The surface that this nanobody covered on its target, an archaeal DUF424 family protein, centred on one exposed helix. Charged residues lay at one end of that helix, and at the other was a largely hydrophobic patch shared with neighbouring strands. All structures and outcomes described here came from computation, and no affinity was measured.

Target sequence: MFIRLASGVKNRSTNLCTSSDLMIMTKIHTSGSETILAACDSELLGKTLEEGDICISVNSTFFGETEVTEDEFRGMLACATSANIVGEKAVNIAIELNCIHPDAVMRILGVPYAMFFNMG

Starting nanobody, a VHH of 117 residues: EVQLVESGGGLVQPGGSLRLSCAASGGTLRYSRVGWFRQAPGKEREFVAAINTKNGPTAYADSVKGRFTISADNSKNTAYLQMNSLKPEDTAVYYCAKYSGPRPADWGQGTLVTVSS

Computed backbone of the complex, before any changes:
């Protein structure tokens, strides 16, 4: 919830108004017994990354349902069994949590992406 | 099906400590993923910590790293949140939840923590 005061400009009153808290787009996919967490840096949603014969479409059908904070994303990743992730912020968090080894990170147009499966 | 009950909340002075418990019944926390969340008045619920009780990986919100520790005791079917160096901004209702995949799903009723002099 935003709290705004009149002055002709927006008043940034306290902890209810920080857009930096919502930085990762996520979507949970379930097929049979498998659950995949799809996630991307929010700024990448809607972009198509194409380099040579490789193309990644960061579309809302696969990546975008719910925008979450980086902290909430940490919890989702720690509790995920499989994930497909795109972007510097999301991939760095996955490395921080040891979900992804840095050597397994791929890049397209300088944008990192990675996936892991069946981490238990 | 699983029922979660938090306990251990209370009034504590800044710099103090509390240990929250999340006892499960009607199901087991073994091989589960459990998290703690908190909600201050007028704010959205926020993530605090999570643990995978199968193999022990943990994650923490940046604001609590180094001060809070999540753990679990499978023999007691209970998860814990040890909260040290408490600050007024830690004042909130604390909830535990059992994850279904990467989404918290089964929630407790909450326990109030007030940090104030």

Residues were numbered sequentially along each chain, with no antibody scheme. In the starting model, the binder's framework residues Phe47, Ala61, Asp62 and Lys65 met the target's charged region, while the CDR loops covered the rest of the helix and the patch. Each trial made one substitution in the parent, meaning the best design up to that point.

The first trial, p.Pro102Gly in CDR3, underperformed the parent in silico. The binder's proline had nestled against the target's Ile28, Thr35, Leu37, Met76 and Ala80, whereas glycine only grazed Ile28. Losing the ring probably cost both hydrophobic contact and stiffness in the loop.

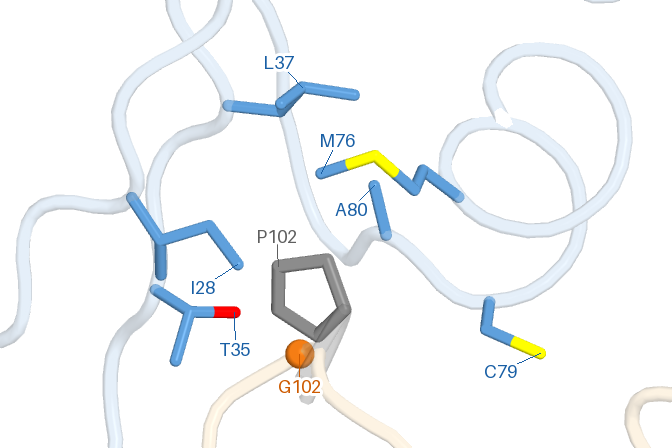
The p.Pro102Gly site, with the old side chain in gray, the new residue in orange, and target residues including Ile28, Leu37 and Met76 in blue. Each close-up shows one of several predicted models, with close polar atoms joined by dashes; the text follows the consensus of the predictions, so the two can differ.

Also in CDR3, p.Ser100Glu was predicted to be beneficial. Neither serine nor glutamate made a stable contact with the target, so the contacts did not explain the gain. An effect on loop conformation or overall charge was conceivable. This variant became the parent.

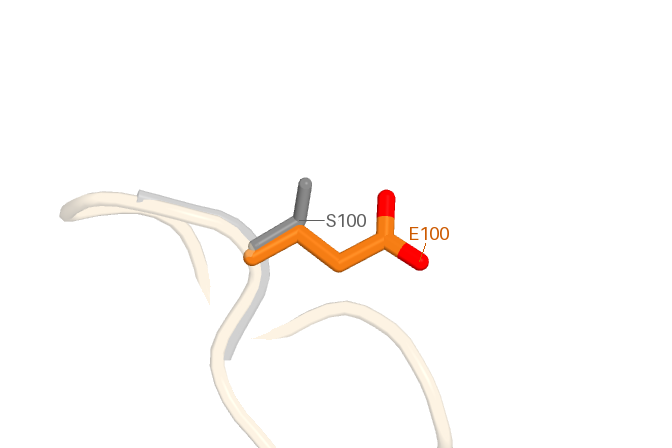
The p.Ser100Glu site, with no target residue near enough to be drawn.

In CDR2, p.Ala59Pro was predicted to be strongly deleterious. The binder's alanine had rested against Arg74 on the target helix, and with proline no reliable binding pose emerged. Proline adds bulk, removes a backbone hydrogen-bond donor and restricts the chain, any of which could have disturbed a close fit.

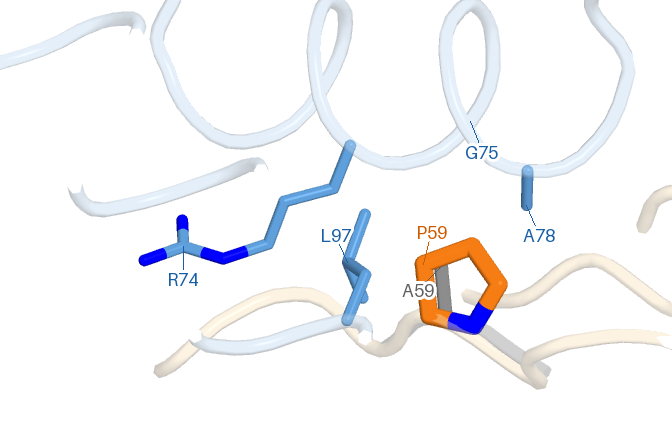
The p.Ala59Pro variant laid onto the parent's pose, near target Arg74, Gly75, Ala78 and Leu97.

Tried again on the parent carrying Glu100, p.Pro102Gly underperformed in silico by a wide margin. The proline's snug contact with the patch gave way to light touches on the target's Ile28, Thr35 and Met76. Glutamate two residues away evidently did not make up for the missing ring.

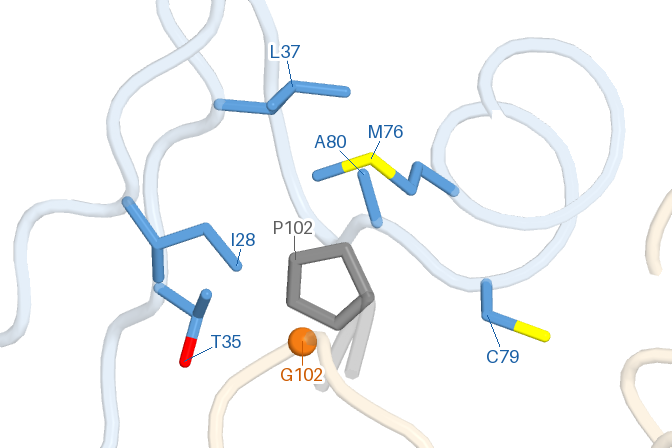
The p.Pro102Gly substitution in the Glu100 parent, with target Ile28, Thr35, Leu37 and Met76.

The next trial, p.Ala59Met, was predicted to be very harmful. Where the binder's methyl group had met the target's Arg74, there was now a long side chain, and the complex could not be modelled with confidence. Methionine is flexible and spares the backbone, so its failure alongside proline suggested a shortage of room.

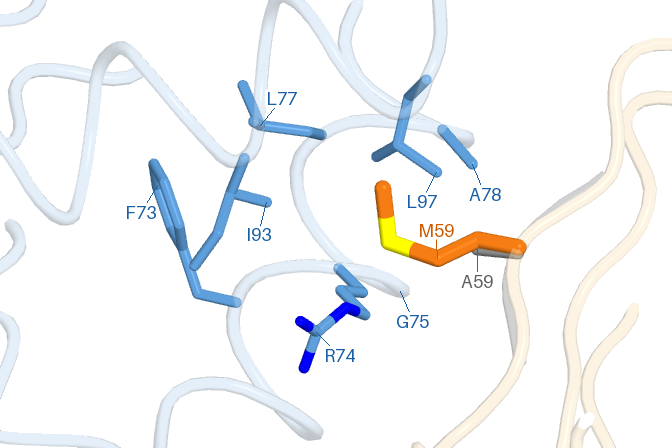
The p.Ala59Met variant laid onto the parent's pose, near target Arg74, Leu77, Ala78 and Leu97.

Back in CDR3, p.Tyr99Leu greatly underperformed the parent in silico. The binder's tyrosine had lain against the target's Gly75 and Cys79, and the leucine variant found no convincing pose. A glycine in a helix leaves a flat stretch of backbone exposed, which an aromatic ring can cover well. A shorter, branched side chain probably could not do the same.

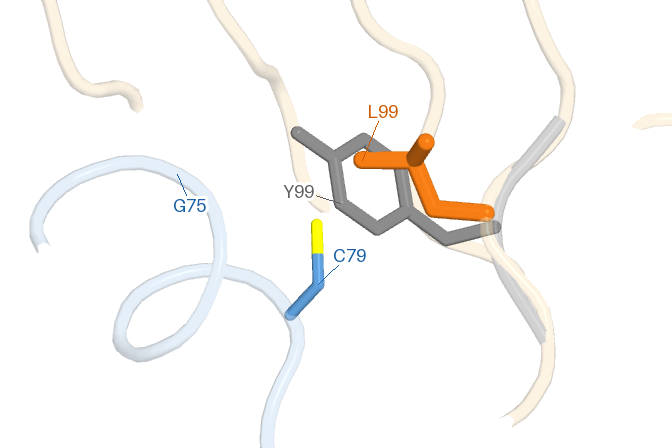
The p.Tyr99Leu variant laid onto the parent's pose, beside target Gly75 and Cys79.

In CDR1, p.Arg33Gly outperformed the parent in silico. The binder's arginine had pressed against the target's Cys79 and hydrogen-bonded to its backbone, while glycine hardly reached that residue. Meanwhile a new hydrogen bond appeared between the binder's Asn52, in CDR2, and the backbone of the target's Ala78. Removing the long side chain may have let CDR2 settle against the end of the helix, a reminder that a residue can make contacts and still be in the way. The new parent carried both Gly33 and Glu100.

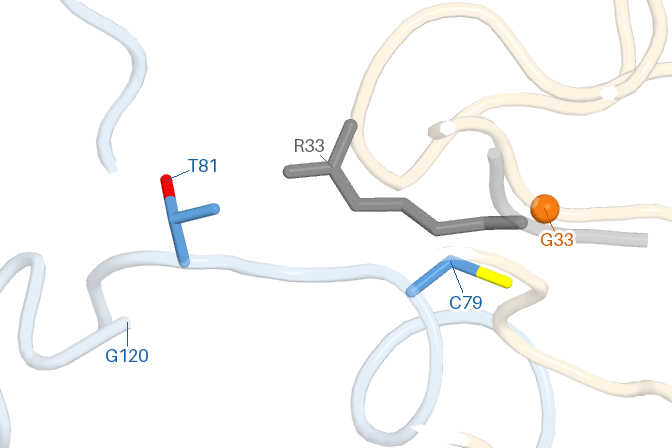
The p.Arg33Gly site, with target Cys79, Thr81 and Gly120.

On this parent, p.Pro102Leu was predicted to be highly deleterious. Leucine kept contact with the target's Ile28, Leu37 and Ala80 and added Cys79, but gave up Thr35 and Met76. Elsewhere the binder's Phe47 lost the target's Glu72 and the binder's Tyr99 lost the target's Gly75, while the binder's Ala59 picked up the target's Leu97. Changes so far apart suggested that the larger side chain had tilted the whole nanobody on the helix.

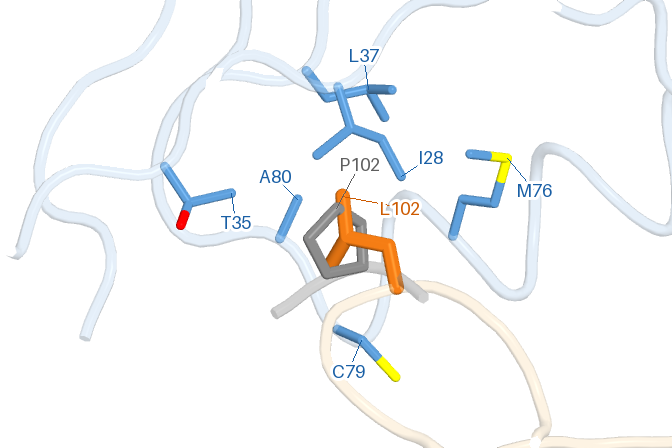
The p.Pro102Leu site, with target Ile28, Thr35, Leu37, Met76, Cys79 and Ala80.

A large predicted loss followed p.Ala59Tyr, which was harmful enough that no dependable pose remained. The binder's alanine had fitted against the target's Arg74. Tyrosine often pairs well with arginine, but here the ring probably had no space in which to do so.

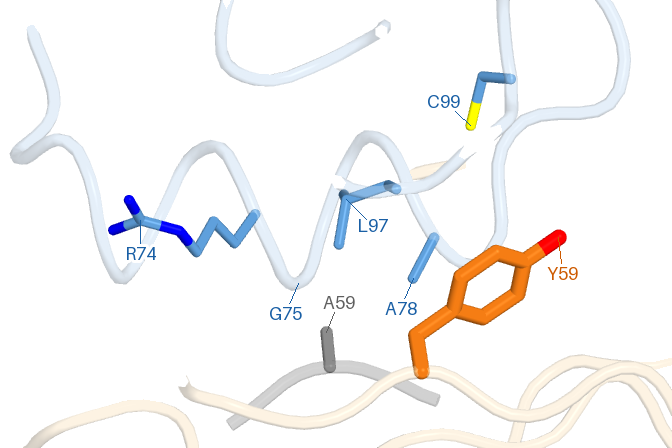
The p.Ala59Tyr site, with target Arg74, Gly75, Ala78 and Leu97.

With p.Ala59Leu, the design underperformed heavily in silico. The small contact with the target's Arg74 was again replaced by an uncertain pose. Cyclic, linear, aromatic and branched replacements had now all failed at this binder position, and what they shared was being larger than alanine.

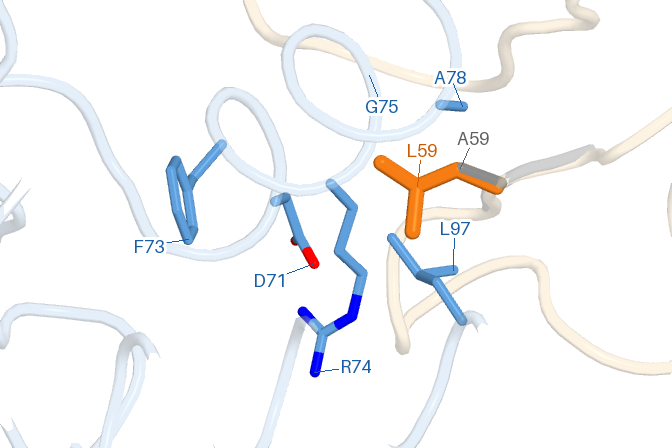
The p.Ala59Leu variant laid onto the parent's pose, near target Asp71, Arg74, Ala78 and Leu97.

The CDR3 substitution p.Gly101Tyr was predicted to be severely deleterious. The binder's glycine had only brushed the target's Cys79, whereas tyrosine sat firmly against both Cys79 and Thr81. The added contact did not account for the loss. One possibility was that the loop needed glycine's backbone freedom to present the adjacent proline to the patch.

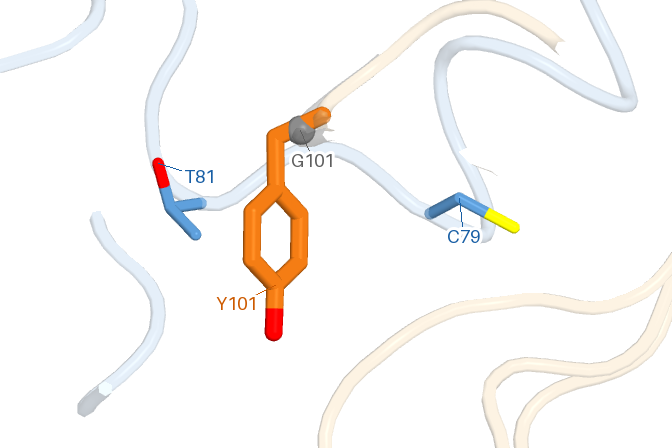
The p.Gly101Tyr site, with target Cys79 and Thr81.

For p.Pro102Ile, the prediction was strongly harmful. Like leucine, isoleucine reached the target's Ile28, Leu37, Cys79 and Ala80 but not Thr35 or Met76. Once more the binder's Tyr99 came off the target's Gly75, and the binder's Ala59 met the target's Leu97. Two differently branched side chains had thus produced a similar shift, implying that hydrophobic character alone could not stand in for the proline's shape.

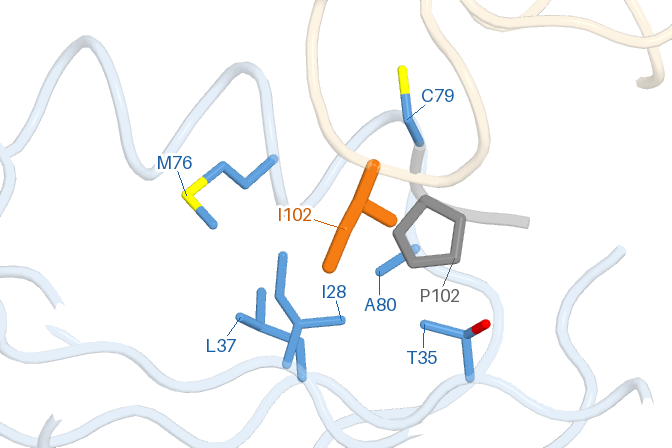
The p.Pro102Ile site, with target Ile28, Thr35, Leu37, Met76, Cys79 and Ala80.

At the same position, p.Pro102Ser underperformed in silico, though less severely than leucine or isoleucine. Serine retained the target's Ile28, Leu37 and Met76 and formed a hydrogen bond to the Met76 backbone, but lost Thr35 and Ala80. It was apparently small enough to sit in the site, yet one polar bond did not seem to repay the loss of the ring.

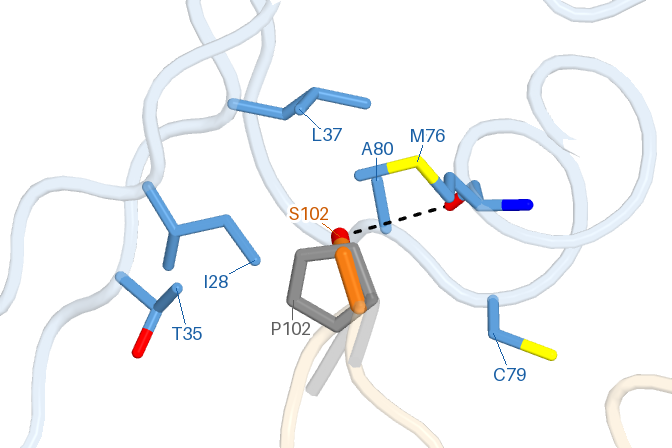
The p.Pro102Ser site, with target Ile28, Thr35, Leu37, Met76 and Ala80.

One residue along, p.Arg103Pro was predicted to be very deleterious. The binder's arginine had leaned on the target's Ile28, and the proline variant could not be placed reliably. A second consecutive proline may have bent CDR3 away from the patch, although this trial could not separate a backbone effect from the loss of the arginine side chain.

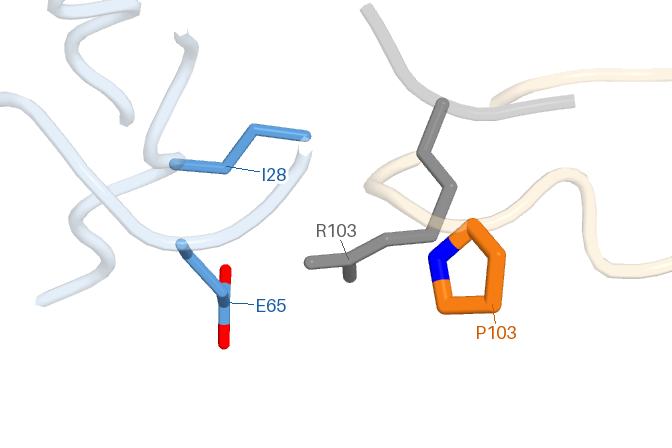
The p.Arg103Pro variant laid onto the parent's pose, near target Ile28 and Glu65.

In CDR2, p.Ile51Val was predicted to be neutral. Both isoleucine and valine made only glancing contact with the target's Cys79. Trimming one carbon from a residue so marginal to the interface appeared to matter little, and the parent kept Ile51.

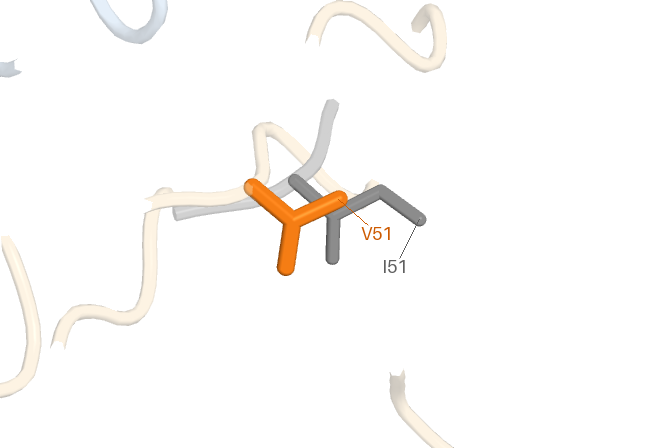
The p.Ile51Val site, with no target residue near enough to be drawn.

The design with p.Tyr99Gln fell far below the parent, underperforming in silico. No trustworthy pose replaced the one in which the binder's ring covered the target's Gly75 and Cys79. Glutamine offered length and hydrogen-bonding groups, but like leucine it lacked the broad, flat face that this part of the helix seemed to suit.

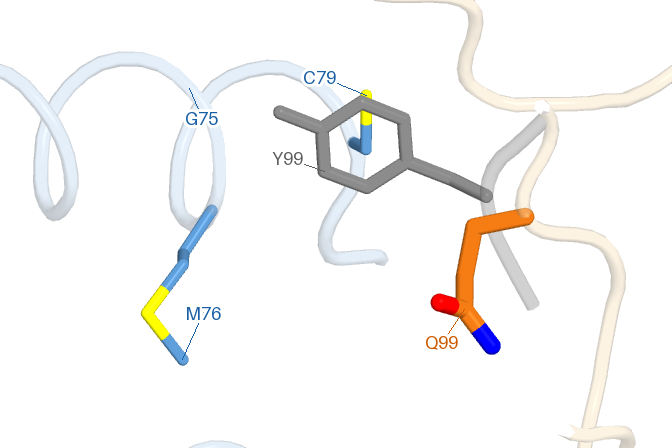
The p.Tyr99Gln variant laid onto the parent's pose, beside target Gly75, Met76 and Cys79.

Next, p.Pro102Phe was predicted to be highly harmful. Phenylalanine touched the same target residues as proline, namely Ile28, Thr35, Leu37, Met76 and Ala80, so the contacts alone gave no explanation. Taken with the other replacements, the result suggested that the proline's compact shape and hold on the backbone mattered more than simply reaching the patch.

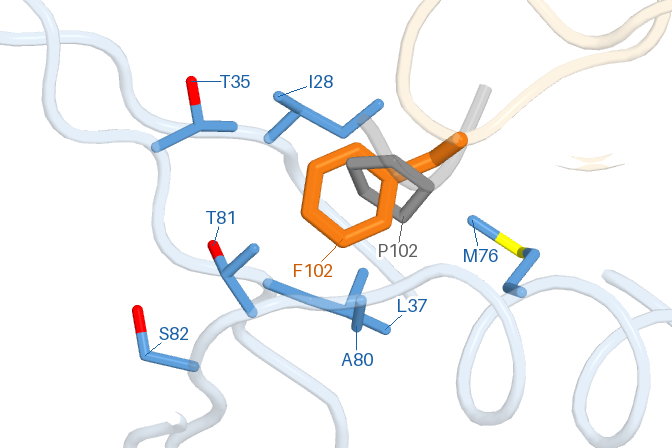
The p.Pro102Phe site, with target Ile28, Thr35, Leu37, Met76 and Ala80.

In CDR2, p.Asn52Thr underperformed markedly in silico. The binder's asparagine had supplied the hydrogen bond to the target's Ala78 backbone, and with threonine the pose became uncertain. Threonine is also polar, but it is shorter and branches close to the backbone, so it probably could not reproduce the amide's reach. This fitted the idea that the bond had contributed to the gain from Gly33.

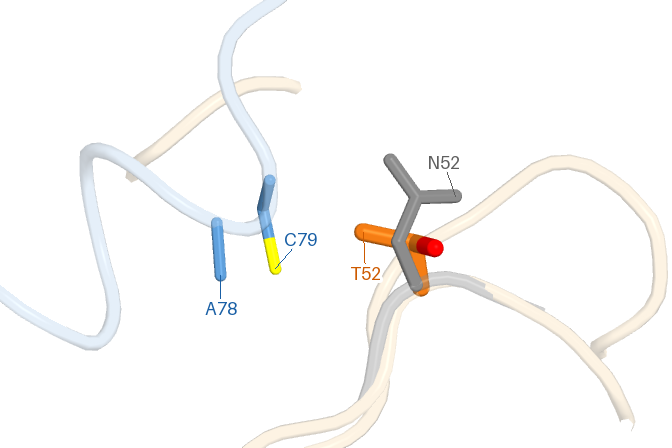
The p.Asn52Thr variant laid onto the parent's pose, beside target Ala78 and Cys79.

The substitution p.Tyr99Gly was predicted to be strongly deleterious. It removed the side chain that had covered the target's Gly75 and Cys79, and left no credible model of the complex. Together with leucine and glutamine, it pointed to a need for the ring, although no trial tested the tyrosine hydroxyl separately.

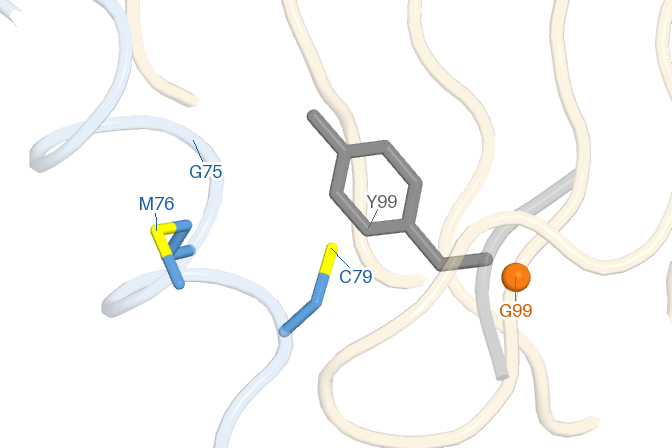
The p.Tyr99Gly variant laid onto the parent's pose, beside target Gly75, Met76 and Cys79.

The best design overall was p.Arg33Gly/p.Ser100Glu, which greatly outperformed the starting nanobody in silico and had a confidently predicted interface.

Final sequence: EVQLVESGGGLVQPGGSLRLSCAASGGTLRYSGVGWFRQAPGKEREFVAAINTKNGPTAYADSVKGRFTISADNSKNTAYLQMNSLKPEDTAVYYCAKYEGPRPADWGQGTLVTVSS

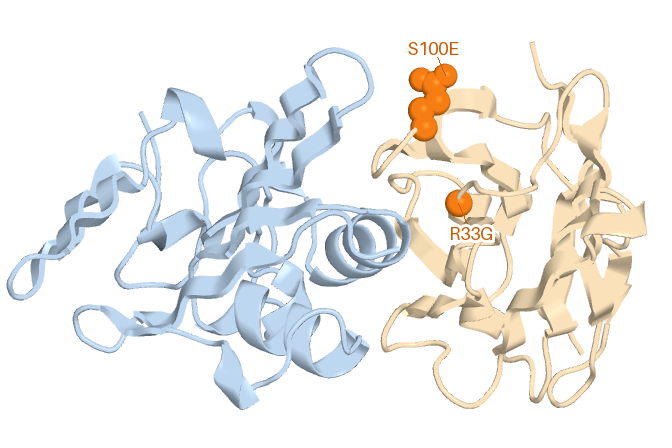
The final complex, with the target in pale blue, the binder in pale orange, and the changed positions Gly33 and Glu100 as orange spheres.

For this target, the predictions favored a close fit along the helix. On the binder, that meant proline at 102 against the patch formed by the target's Ile28, Thr35, Leu37, Met76 and Ala80, tyrosine at 99 over the target's Gly75 and Cys79, and a residue as small as alanine at 59 against the target's Arg74. They also favored glycine over arginine at binder position 33, with asparagine at 52 bonding to the target's Ala78 backbone. Glutamate was preferred to serine at binder position 100 for reasons that remained unclear, while 51 accepted isoleucine or valine.

The framework contacts persisted in the final model but were never varied. The binder's Phe47 lay on the target's Asp71, Glu72 and Gly75, and the binder's Ala61 on the target's Asp71. The binder's Asp62 and Lys65 formed salt bridges with the target's Arg74 and Glu96 respectively, although each also sat near a like charge.

The predictions argued against adding bulk at binder positions 59 and 101, replacing the rings at 99 and 102, shortening Asn52 to threonine, or putting proline in place of Arg103, which rested on the target's Ile28. On this surface, fit and loop shape appeared to count for more than a larger side chain or an extra contact.